The target is an AAA domain-containing protein from Gammaproteobacteria, and the sequence here may be just one domain of it. Its site is made mostly of helices and loops, with many acidic side chains, some basic ones and a loop rich in glycine and nonpolar residues.

Target sequence: MSSYVLWANKGGIGKSTLTFQLANKYARKHPERTVFIIDLSPQCDVSRMVLGGGHFDGEQKILDIMKQSERQTVYQYLRDCVRDVPTGIGWPDISEFIVSPNHIRDPLSMPLPENLKLLCGDFDLERITTMIDQMPDTQGRGGFVESGSHYSKALLSRSFLKRGVADLERKFENVTVFIDTDPYYSVITTHIGLVAAENWITAYSPSSQASQYAVYRSLEFLHNSRDSLSHLISTQDAAFPRPWYDQRDNEISVPNISVPKLSFVLSNMTTSRAAKGEPRYSQPQQLHRQTIDRVQGEVNRILSELRVEQVYKSDHIWSLQRLGLICDYNGIDMSSIQAGAKYPQPDLENYYSVTKSEDNRMQVDAYNKRLDEVVDLL

The starting design is a 65-residue minibinder: VTKNKFTDRERAPRWKIKRAVRRAMRVVRDEMEAKIGAGEEPTDGQRALFEFLRAFLRWMKENMG

Backbone model:
Amino acid sequence: MSSYVLWANKGGIGKSTLTFQLANKYARKHPERTVFIIDLSPQCDVSRMVLGGGHFDGEQKILDIMKQSERQTVYQYLRDCVRDVPTGIGWPDISEFIVSPNHIRDPLSMPLPENLKLLCGDFDLERITTMIDQMPDTQGRGGFVESGSHYSKALLSRSFLKRGVADLERKFENVTVFIDTDPYYSVITTHIGLVAAENWITAYSPSSQASQYAVYRSLEFLHNSRDSLSHLISTQDAAFPRPWYDQRDNEISVPNISVPKLSFVLSNMTTSRAAKGEPRYSQPQQLHRQTIDRVQGEVNRILSELRVEQVYKSDHIWSLQRLGLICDYNGIDMSSIQAGAKYPQPDLENYYSVTKSEDNRMQVDAYNKRLDEVVDLL
Amino acid sequence: VTKNKFTDRERAPRWKIKRAVRRAMRVVRDEMEAKIGAGEEPTDGQRALFEFLRAFLRWMKENMG
């Protein structure tokens, strides 16, 4: 199983667009795999894109899902975990919350890859923090169904999505998971997303110094504080009595959680400037190259200081510019963009024309090639 | 590990049944918790019903997707 959490401790770097584009490219390159997008963001941006974007009523599709009696959202899955796991009913079946985008998308929209599935975001996601805070005390006070059972609600709650992701592998062959997160919600929901994946992908913009510092702070958030995820995880062997921790009964066993491995540091929204004698899109402009090198140097220094042994990849993704807005608005990935086609635009009466010009074709091909190369390294 | 043998359309009615079983289990749990809160033990019948529903839910997860 391959699992990735896209997390950056700064908004405005195109992370949800990057999640959407990466997952779609991955699904197209690996038709034998089932590719899940899990939207762990209360803003639901990646779910909106997957369900049709602005033009094809993607947000209304999310609201419709939230209104169903069988609410198929990440919030409802987590809520069922809170109600059922501590009391011995057992783990909810996460596959009951998965939707197939092409069964929901407007019939006039272009289909996404058939092997792409969604655990839909939910505008109520942040309510889960209150529900978790109201779970039974696990520090020696005993459970209410299994007499004398004790557990850490902090560690148990962090395992909820990890367990669901593990269950996807048991139900589907050749599973890949992409978890999209939001840097502005609670520590609890951030941890739930981070521990659910084996691999962490982070991103920054070479034009945003704040996004670069956020990469450094993200490492500290994981490793370098009393409240760090690494510190919380270090208590897990003591936190679950044997009936809950090391049982072979899959209905009540709690998975071990770990800090995700840093696998990729991506420079997103990178621009090209043709150097003398070089083709366009051969390399980033000089200022962006210098920033990429500086960020890599700082990440290496911080990892060394934290004594965290990790091997990670560093690479870049081109800026989509207007094509990014068009993809997001129409709920399509860059592989679906066709030269000579016209696309509805946000806030404008006119269509955006992707002409057959060399410039438009080069931009589309360059982005798709870069994304293809990044997916090959995953 | 048993892979899911049903299409999405075939799985949806069975998910409704599994969710109904979970709802029934929550009712029985709440009754047992009320007894414990009153300083009593759950009845043998309450325990037996809860364990039956749990075993049925496990069977459904293994056999029905």
């Amino acid at each position: 199983m391959s699992s990735y959490v896209l997390w950056a401790n700064k908004g405005g770097i195109g992370k949800s667009t990057l999640t959407f584009q990466l997952a779609n490219k991955y699904a197209r390159k690996h038709p034998e795999r089932t590719v899940f997008i899990i939207d762990l963001s209360p803003q639901c941006d990646v779910s909106r894109m997957v369900l049709g974007g602005g033009h094809f009523d993607g947000e209304q599709k999310i609201l419709d899902i939230m209104k169903q009696s069988e609410r198929q959202t990440v919030y409802q899955y987590l809520r069922d975990c809170v109600r059922d796991v501590p009391t011995g009913i057992g783990w909810p079946d996460i596959s009951e919350f998965i939707v197939s985008p092409n069964h929901i998308r407007d019939p006039l929209s272009m289909p996404l890859p058939e092997n792409l599935k969604l655990l839909c975001g939910d505008f109520d996601l942040e309510r889960i923090t209150t529900m978790i805070d109201q779970m039974p005390d696990t520090q020696g006070r005993g459970g209410f169904v299994e007499s004398g059972s004790h557990y850490s609600k902090a560690l148990l709650s962090r395992s909820f999505l990890k367990r669901g992701v593990a269950d996807l592998e048991r139900k589907f062959e050749n599973v890949t998971v992409f978890i999209d997160t939001d840097p502005y919600y609670s520590v609890i929901t951030t941890h739930i997303g981070l521990v659910a994946a084996e691999n962490w992908i982070t991103a920054y913009s070479p034009s945003s110094q704040a996004s670069q510092y956020a990469v450094y702070r993200s490492l500290e958030f994981l490793h370098n504080s009393r409240d760090s995820l690494s510190h919380l995880i270090s208590t897990q062997d003591a936190a679950f009595p044997r009936p809950w921790y090391d049982q072979r009964d899959n209905e009540i066993s709690v998975p071990n959680i770990s800090v995700p491995k840093l696998s990729f540091v991506l420079s997103n929204m990178t621009t090209s400037r043709a150097a003398k004698g070089e083709p366009r899109y051969s390399q980033p402009q000089q200022l962006h190259r210098q920033t990429i090198d500086r960020v890599q140097g700082e990440v290496n220094r911080i990892l060394s200081e934290l004594r965290v042994e990790q091997v990670y990849k560093s690479d870049h993704i081109w800026s989509l510019q207007r094509l990014g807005l068009i993809c997001d608005y129409n709920g399509i990935d860059m592989s679906s963009i066709q030269a000579g086609a016209k696309y509805p635009q946000p806030d404008l009466e006119n269509y955006y024309s992707v002409t057959k010009s060399e410039d438009n074709r080069m931009q589309v091909d360059a982005y798709n090639k870069r994304l293809d190369e990044v997916v090959d390294l995953l | 590990v048993t892979k899911n043998k049903f299409t999405d359309r075939e799985r949806a009615p069975r998910w409704k049944i599994k969710r109904a079983v979970r709802r029934a289990m929550r009712v029985v749990r709440d009754e047992m918790e009320a007894k414990i809160g009153a300083g009593e033990e759950p009845t043998d019948g309450q325990r037996a019903l809860f364990e039956f529903l749990r075993a049925f839910l496990r069977w459904m997860k293994e056999n029905m997707g």

Nothing here is measured in a lab: the structures and the effect of every replacement are computed predictions. The binder meets the target mainly through helix 1, with further contacts from helix 2 and the N-terminal loop. Each design is made from the running best, initially the starting design, and compared with it.

Here is the call for arginine 54 to lysine, in helix 2: predicted binding is about flat. Arg54 hydrogen-bonds to the backbone of target Gly88 and forms a salt bridge with target Glu146. Lysine keeps the hydrogen bond and drops the bridge, which suggests that the bridge adds little. The replacement is not carried forward.

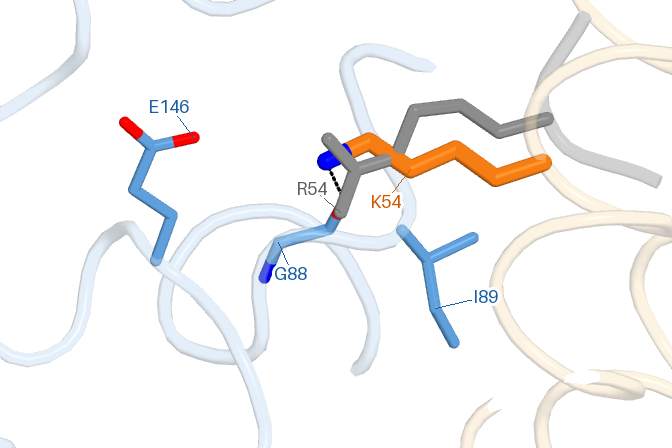
Arginine 54 to lysine, with the old side chain in gray, the new one in orange and target Gly88, Ile89 and Glu146 in blue. Throughout, dashed lines are the polar contacts of just the one model drawn; the description keeps to bonds found in a majority of the models.

With methionine 25 to alanine, in helix 1, the binder is predicted to hold the target far more firmly. Both side chains rest against target Ile89, but the binder settles differently. Its Asn4 now meets target Phe172 and its Trp15 bonds to the backbone of target Glu96, while Arg58 and Lys61 give up some contacts. A smaller side chain plausibly lets the helix seat better over Ile89. This design becomes the running best.

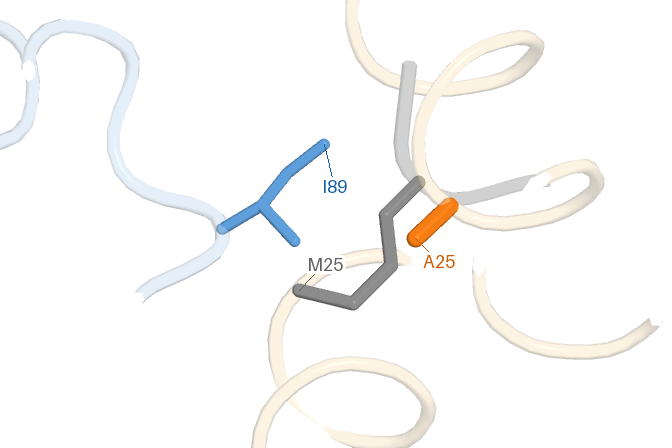
Methionine 25 to alanine, beside target Ile89.

The arginine 26 to methionine variant is predicted to leave this binder far less able to bind the target. From helix 1, Arg26 forms salt bridges with target Asp80 and Asp84 and lies against target Arg83 and Ile89. With methionine, the binder cannot be placed reliably. Methionine is long but uncharged, so the loss of pairing with the aspartates is the likely cause. Arg26 stays.

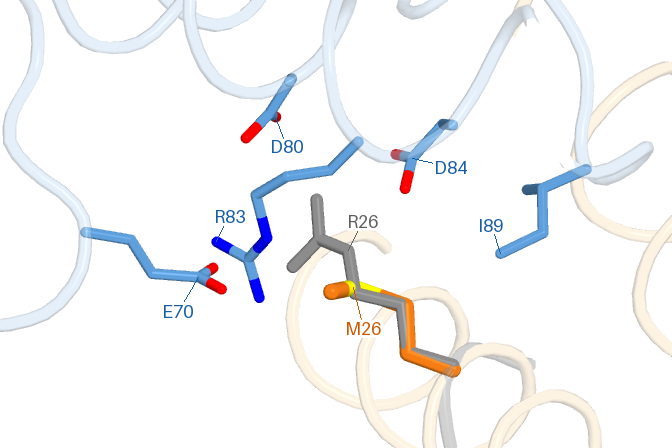
Arginine 26 to methionine, overlaid on the earlier pose near target Asp80, Arg83, Asp84 and Ile89.

A change is made to helix 1: arginine 19 to glutamate. The computed outcome for binding is a steep decline. Arg19 pairs with target Glu70, Asp80 and Glu96 and leans on target Phe97. The variant has no dependable bound arrangement, presumably because glutamate brings a negative charge into an acidic cluster. The running best is unchanged.

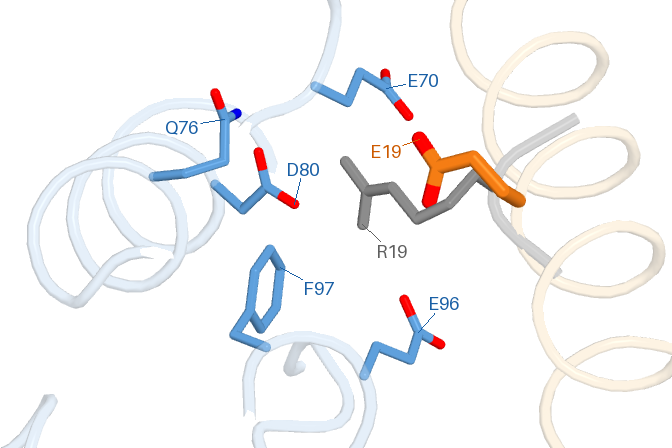
Arginine 19 to glutamate, overlaid on the earlier pose near target Glu70, Asp80, Glu96 and Phe97.

Following arginine 22 to tyrosine, in helix 1, the target is expected to be bound far worse than by the running best. Arg22 forms a salt bridge with target Asp84, hydrogen-bonds to the backbone of target Gly90 and Trp91, and touches target Pro92. Where the variant sits is uncertain. A neutral ring with one hydroxyl probably cannot stand in for arginine's charged, branched tip, and the replacement is dropped.

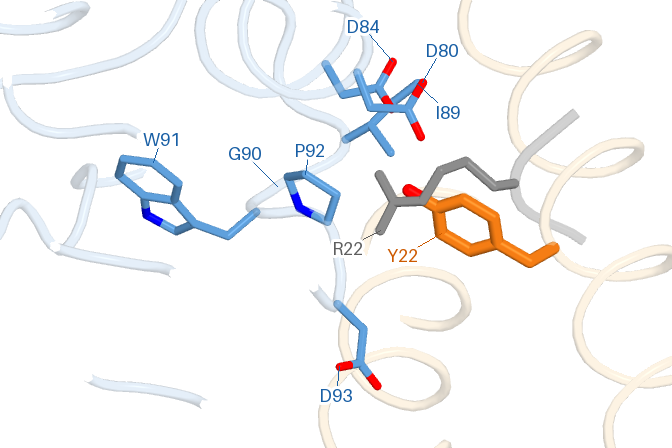
Arginine 22 to tyrosine, overlaid on the earlier pose near target Asp84, Gly90, Trp91 and Pro92.

In silico, the affinity of the variant combining arginine 29 to glutamate with phenylalanine 50 to valine declines sharply relative to the running best. Arg29, in helix 1, pairs with target Asp84 and hydrogen-bonds to target Thr87 and the Arg83 backbone. Phe50, in helix 2, covers target Gly88, Ile89 and Arg248. No trustworthy placement emerges for the variant. Repulsion from Asp84, lost aromatic packing or both could be responsible, and this design cannot separate them. Neither replacement is kept.

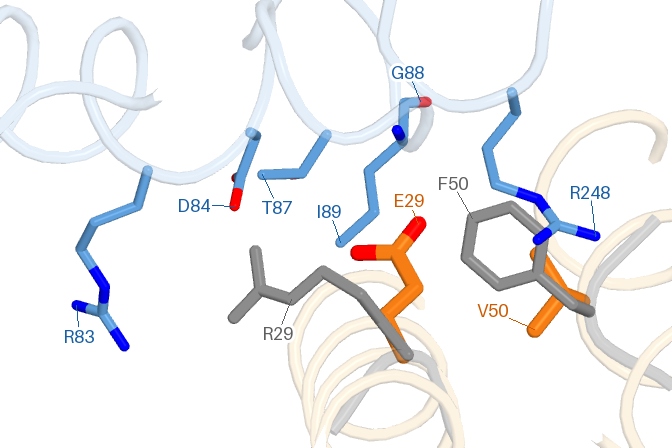
Arginine 29 to glutamate and phenylalanine 50 to valine, overlaid on the earlier pose near target Asp84, Thr87, Ile89 and Arg248.

Here is the call for arginine 22 to methionine: predicted binding is down by a wide margin. The binder's position on the target is again unresolved. Methionine is flexible like arginine, but it cannot pair with target Asp84 or donate hydrogen bonds to the Gly90 and Trp91 backbone. Together with tyrosine, it points to lost polar chemistry more than to bulk. Arg22 remains.

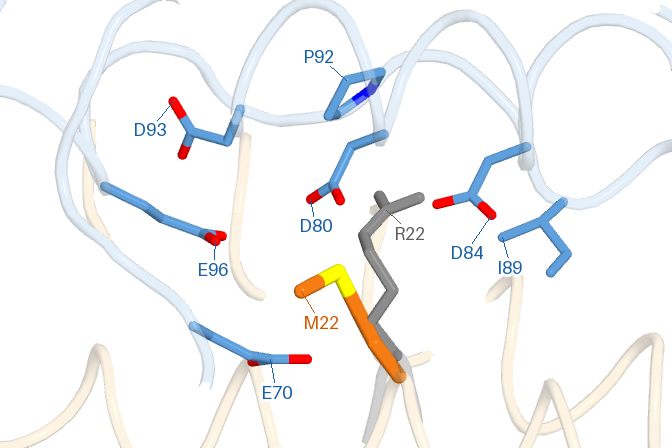
Arginine 22 to methionine, overlaid on the earlier pose near target Asp84, Ile89 and Pro92.

With aspartate 8 to glutamine, early in helix 1, the modelled binder holds the target less firmly. Asp8 forms a salt bridge with target Lys117, hydrogen-bonds to target Ser100 and sits against target His103. Glutamine makes no lasting contact, and binder Asn4 and Trp15 lose their links to target Phe172 and the Glu96 backbone, respectively. The negative charge seems to help tether this end of the binder. Asp8 is retained.

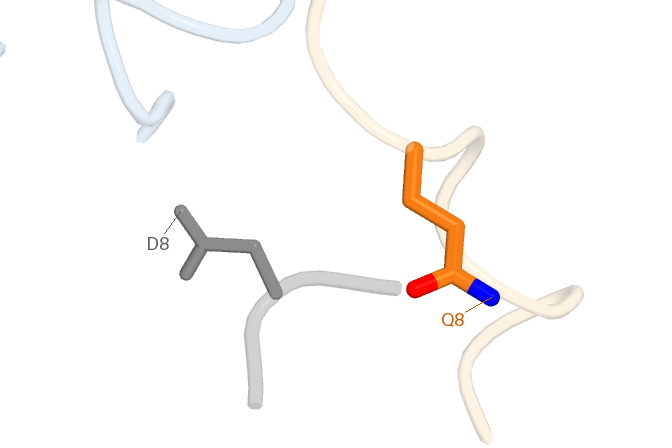
Aspartate 8 to glutamine, with the old binder overlaid on the new pose.

The lysine 18 to histidine variant is expected to leave this binder much less able to bind the target. Lys18, in helix 1, pairs with target Asp93 and lies along target Glu96. Histidine hydrogen-bonds to Glu96 but loses Asp93, and binder Arg19 loses its bridge to target Asp80. A shorter, mostly neutral side chain appears to be a poor substitute beside these acids, so Lys18 stays.

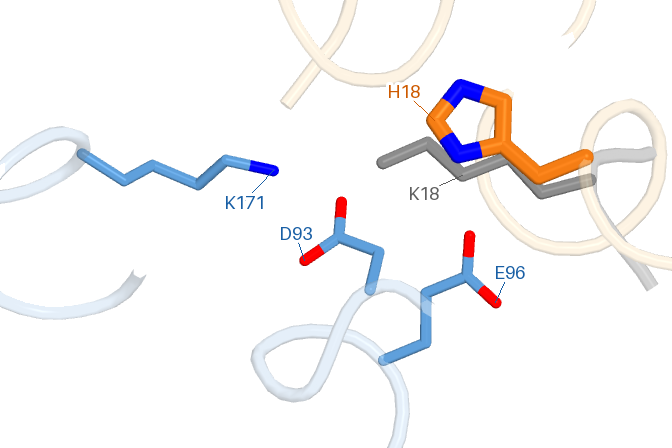
Lysine 18 to histidine, with target Asp93, Glu96 and Lys171.

A change is made to the binder: arginine 19 to proline. The predicted outcome for binding is a large decline. No convincing complex forms in the model. Like glutamate, proline removes the positive charge that pairs with target Glu70, Asp80 and Glu96, and it may also distort helix 1 because its backbone cannot donate a helical hydrogen bond. It is set aside.

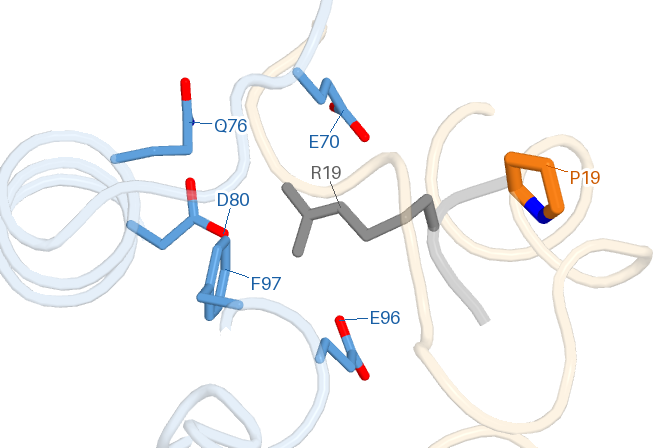
Arginine 19 to proline, overlaid on the earlier pose near target Glu70, Asp80, Glu96 and Phe97.

Following tryptophan 15 to isoleucine, in helix 1, the target is predicted to be bound better than by the running best. Trp15 touches target Gln72 and Glu96 and bonds to the Glu96 backbone, whereas isoleucine rests against target Glu70 and Glu96. The binder moves, gaining hydrogen bonds from its Asp8 to target His103 and from its Arg11 to the backbone of target Ser95, although Arg19 loses target Asp80. The smaller side chain may let the start of the helix fit more snugly. This design, with Ala25 and Ile15, becomes the running best.

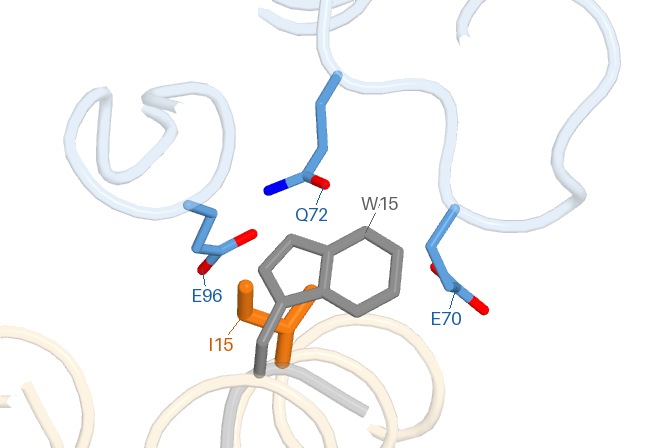
Tryptophan 15 to isoleucine, with target Glu70, Gln72 and Glu96.

In silico, the arginine 22 to histidine variant's affinity falls far below that of the running best. The binder shifts, and histidine only grazes target Asp84 and Ile89, without arginine's salt bridge or its bonds to the Gly90 and Trp91 backbone. As with tyrosine and methionine, the likely shortfall is the lack of a long, charged hydrogen-bond donor. Arg22 is kept.

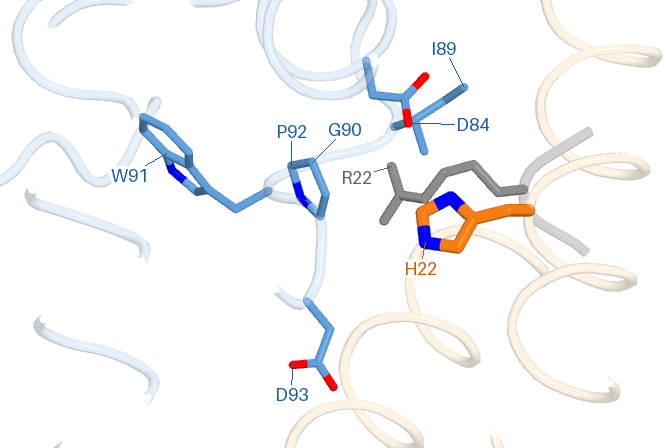
Arginine 22 to histidine, with target Asp84, Ile89, Gly90 and Trp91.

Here is the call for arginine 19 to isoleucine together with leucine 57 to phenylalanine: predicted binding is sharply down. Ile19 still touches target Glu70 but has no salt bridge to it or to target Glu96. In helix 2, Leu57 only brushes target Ile89, and phenylalanine adds equally faint contact with target Trp91 and Pro92. The binder moves, and its Asp8 comes away from target Ser100 and His103. The other designs at position 19 make the lost arginine the likelier cause, though Phe57 is not tested alone. Both replacements are dropped.

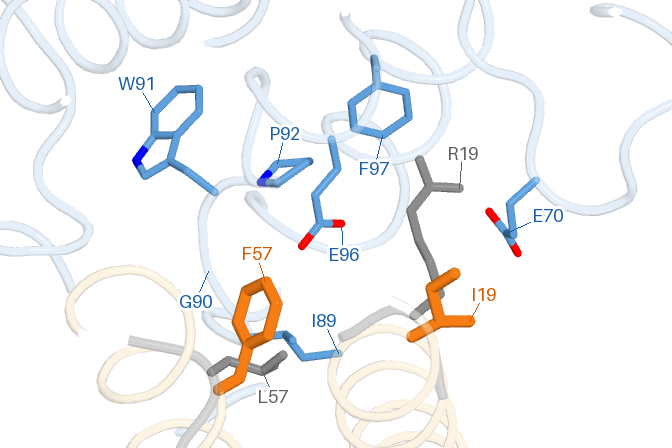
Arginine 19 to isoleucine and leucine 57 to phenylalanine, with target Glu70, Ile89, Trp91, Pro92 and Glu96.

With arginine 29 to valine, the binder is predicted to hold the target far less firmly. Its placement becomes unreliable. Valine is short and nonpolar, so it cannot reproduce the salt bridge to target Asp84 or the hydrogen bonds to target Thr87 and the Arg83 backbone. Losing Arg29 could therefore be enough to explain the earlier paired design, which leaves the importance of Phe50 open. Arg29 stays.

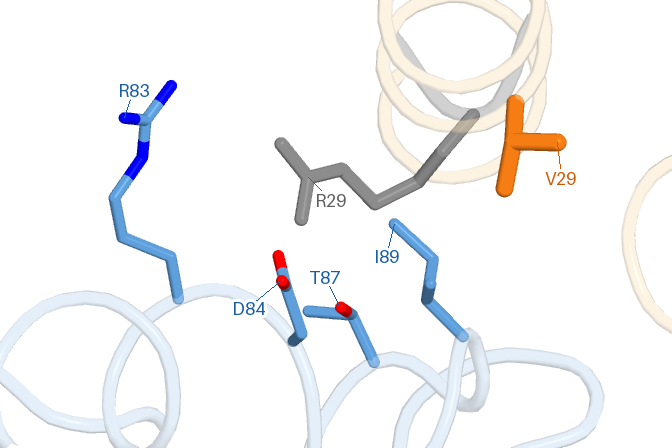
Arginine 29 to valine, overlaid on the earlier pose near target Arg83, Asp84, Thr87 and Ile89.

Two changes are made to the binder: arginine 9 to glutamate in helix 1 and arginine 58 to alanine in helix 2. The computed outcome for binding is an improvement. Arg9 has no stable contact and Glu9 merely skims target His103, while Ala58 gives up arginine's contact with target Glu251. These local contacts do not explain the gain. It may come from a shift in which binder Asp8 regains target Lys117, Arg11 bonds to the side chain of target Ser95, and Met32 meets target Arg248. Neither replacement can be credited alone, and both enter the running best.

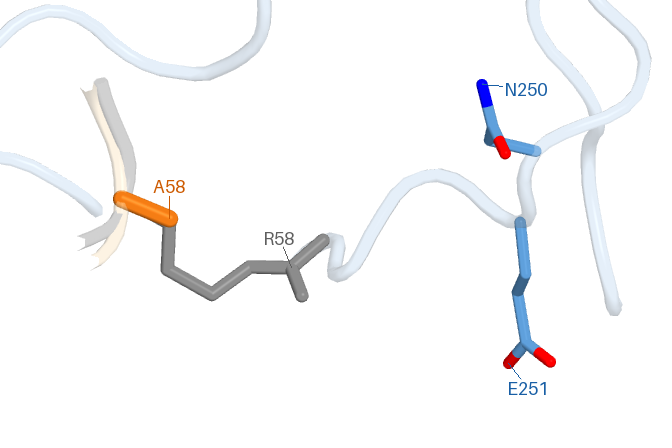
Arginine 58 to alanine, with target Asn250 and Glu251.

The lysine 61 to isoleucine variant is predicted to leave this binder about as able to bind the target. Lys61, in helix 2, pairs with target Asp167 and bonds to the Pro92 backbone, but it also sits near the positive charges of target Arg163 and Arg170. Isoleucine keeps only the contact with target Asp93 and a backbone hydrogen bond to target Lys171. Lost attraction and relieved repulsion may roughly cancel. The running best is unchanged.

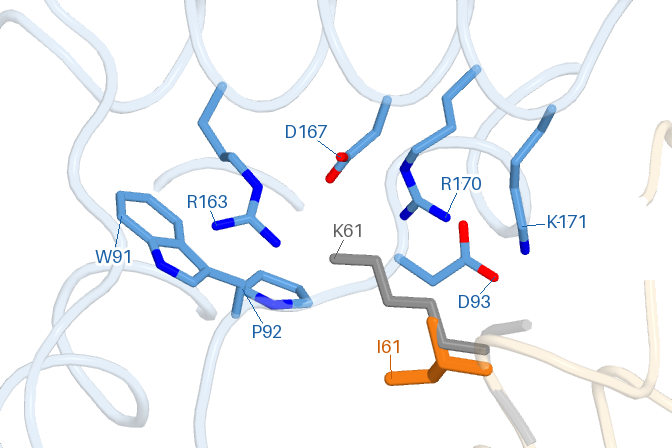
Lysine 61 to isoleucine, with target Pro92, Asp93, Arg163, Asp167, Arg170 and Lys171.

The best design overall carries Glu9, Ile15, Ala25 and Ala58, and its predicted binding is far better than that of the starting design.

Final sequence: VTKNKFTDEERAPRIKIKRAVRRAARVVRDEMEAKIGAGEEPTDGQRALFEFLRAFLAWMKENMG

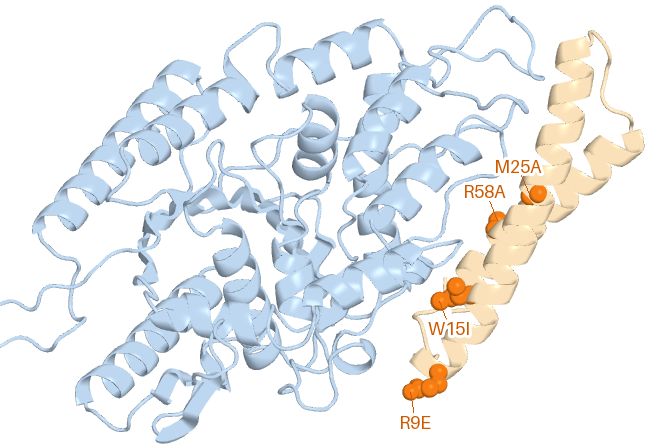
The whole final complex, with the target in pale blue, the binder in pale orange and the side chains that differ from the start as orange spheres.

The predictions favor a binder helix that presents long, positively charged side chains to the target's acids. Binder Lys18 pairs with target Asp93 and Glu96, Arg19 with Glu70 and Glu96, and Arg26 with Asp80 and Asp84. Binder Arg22 and Arg29 also pair with target Asp84 while hydrogen-bonding to the target's Thr87 to Trp91 loop. At binder position 8 the preferred charge reverses, with aspartate facing target Lys117.

Beside these charged residues, the predictions favor less bulk: alanine over methionine at binder position 25, against target Ile89, and isoleucine over tryptophan at 15, against target Glu96. Helix 2 appears more tolerant, accepting lysine at 54 and isoleucine at 61, while Ala58 is favored only as tested, alongside Glu9. What to avoid, on these predictions, is neutralizing binder position 8 and, above all, removing or reversing the positive charge at 18, 19, 22, 26 or 29.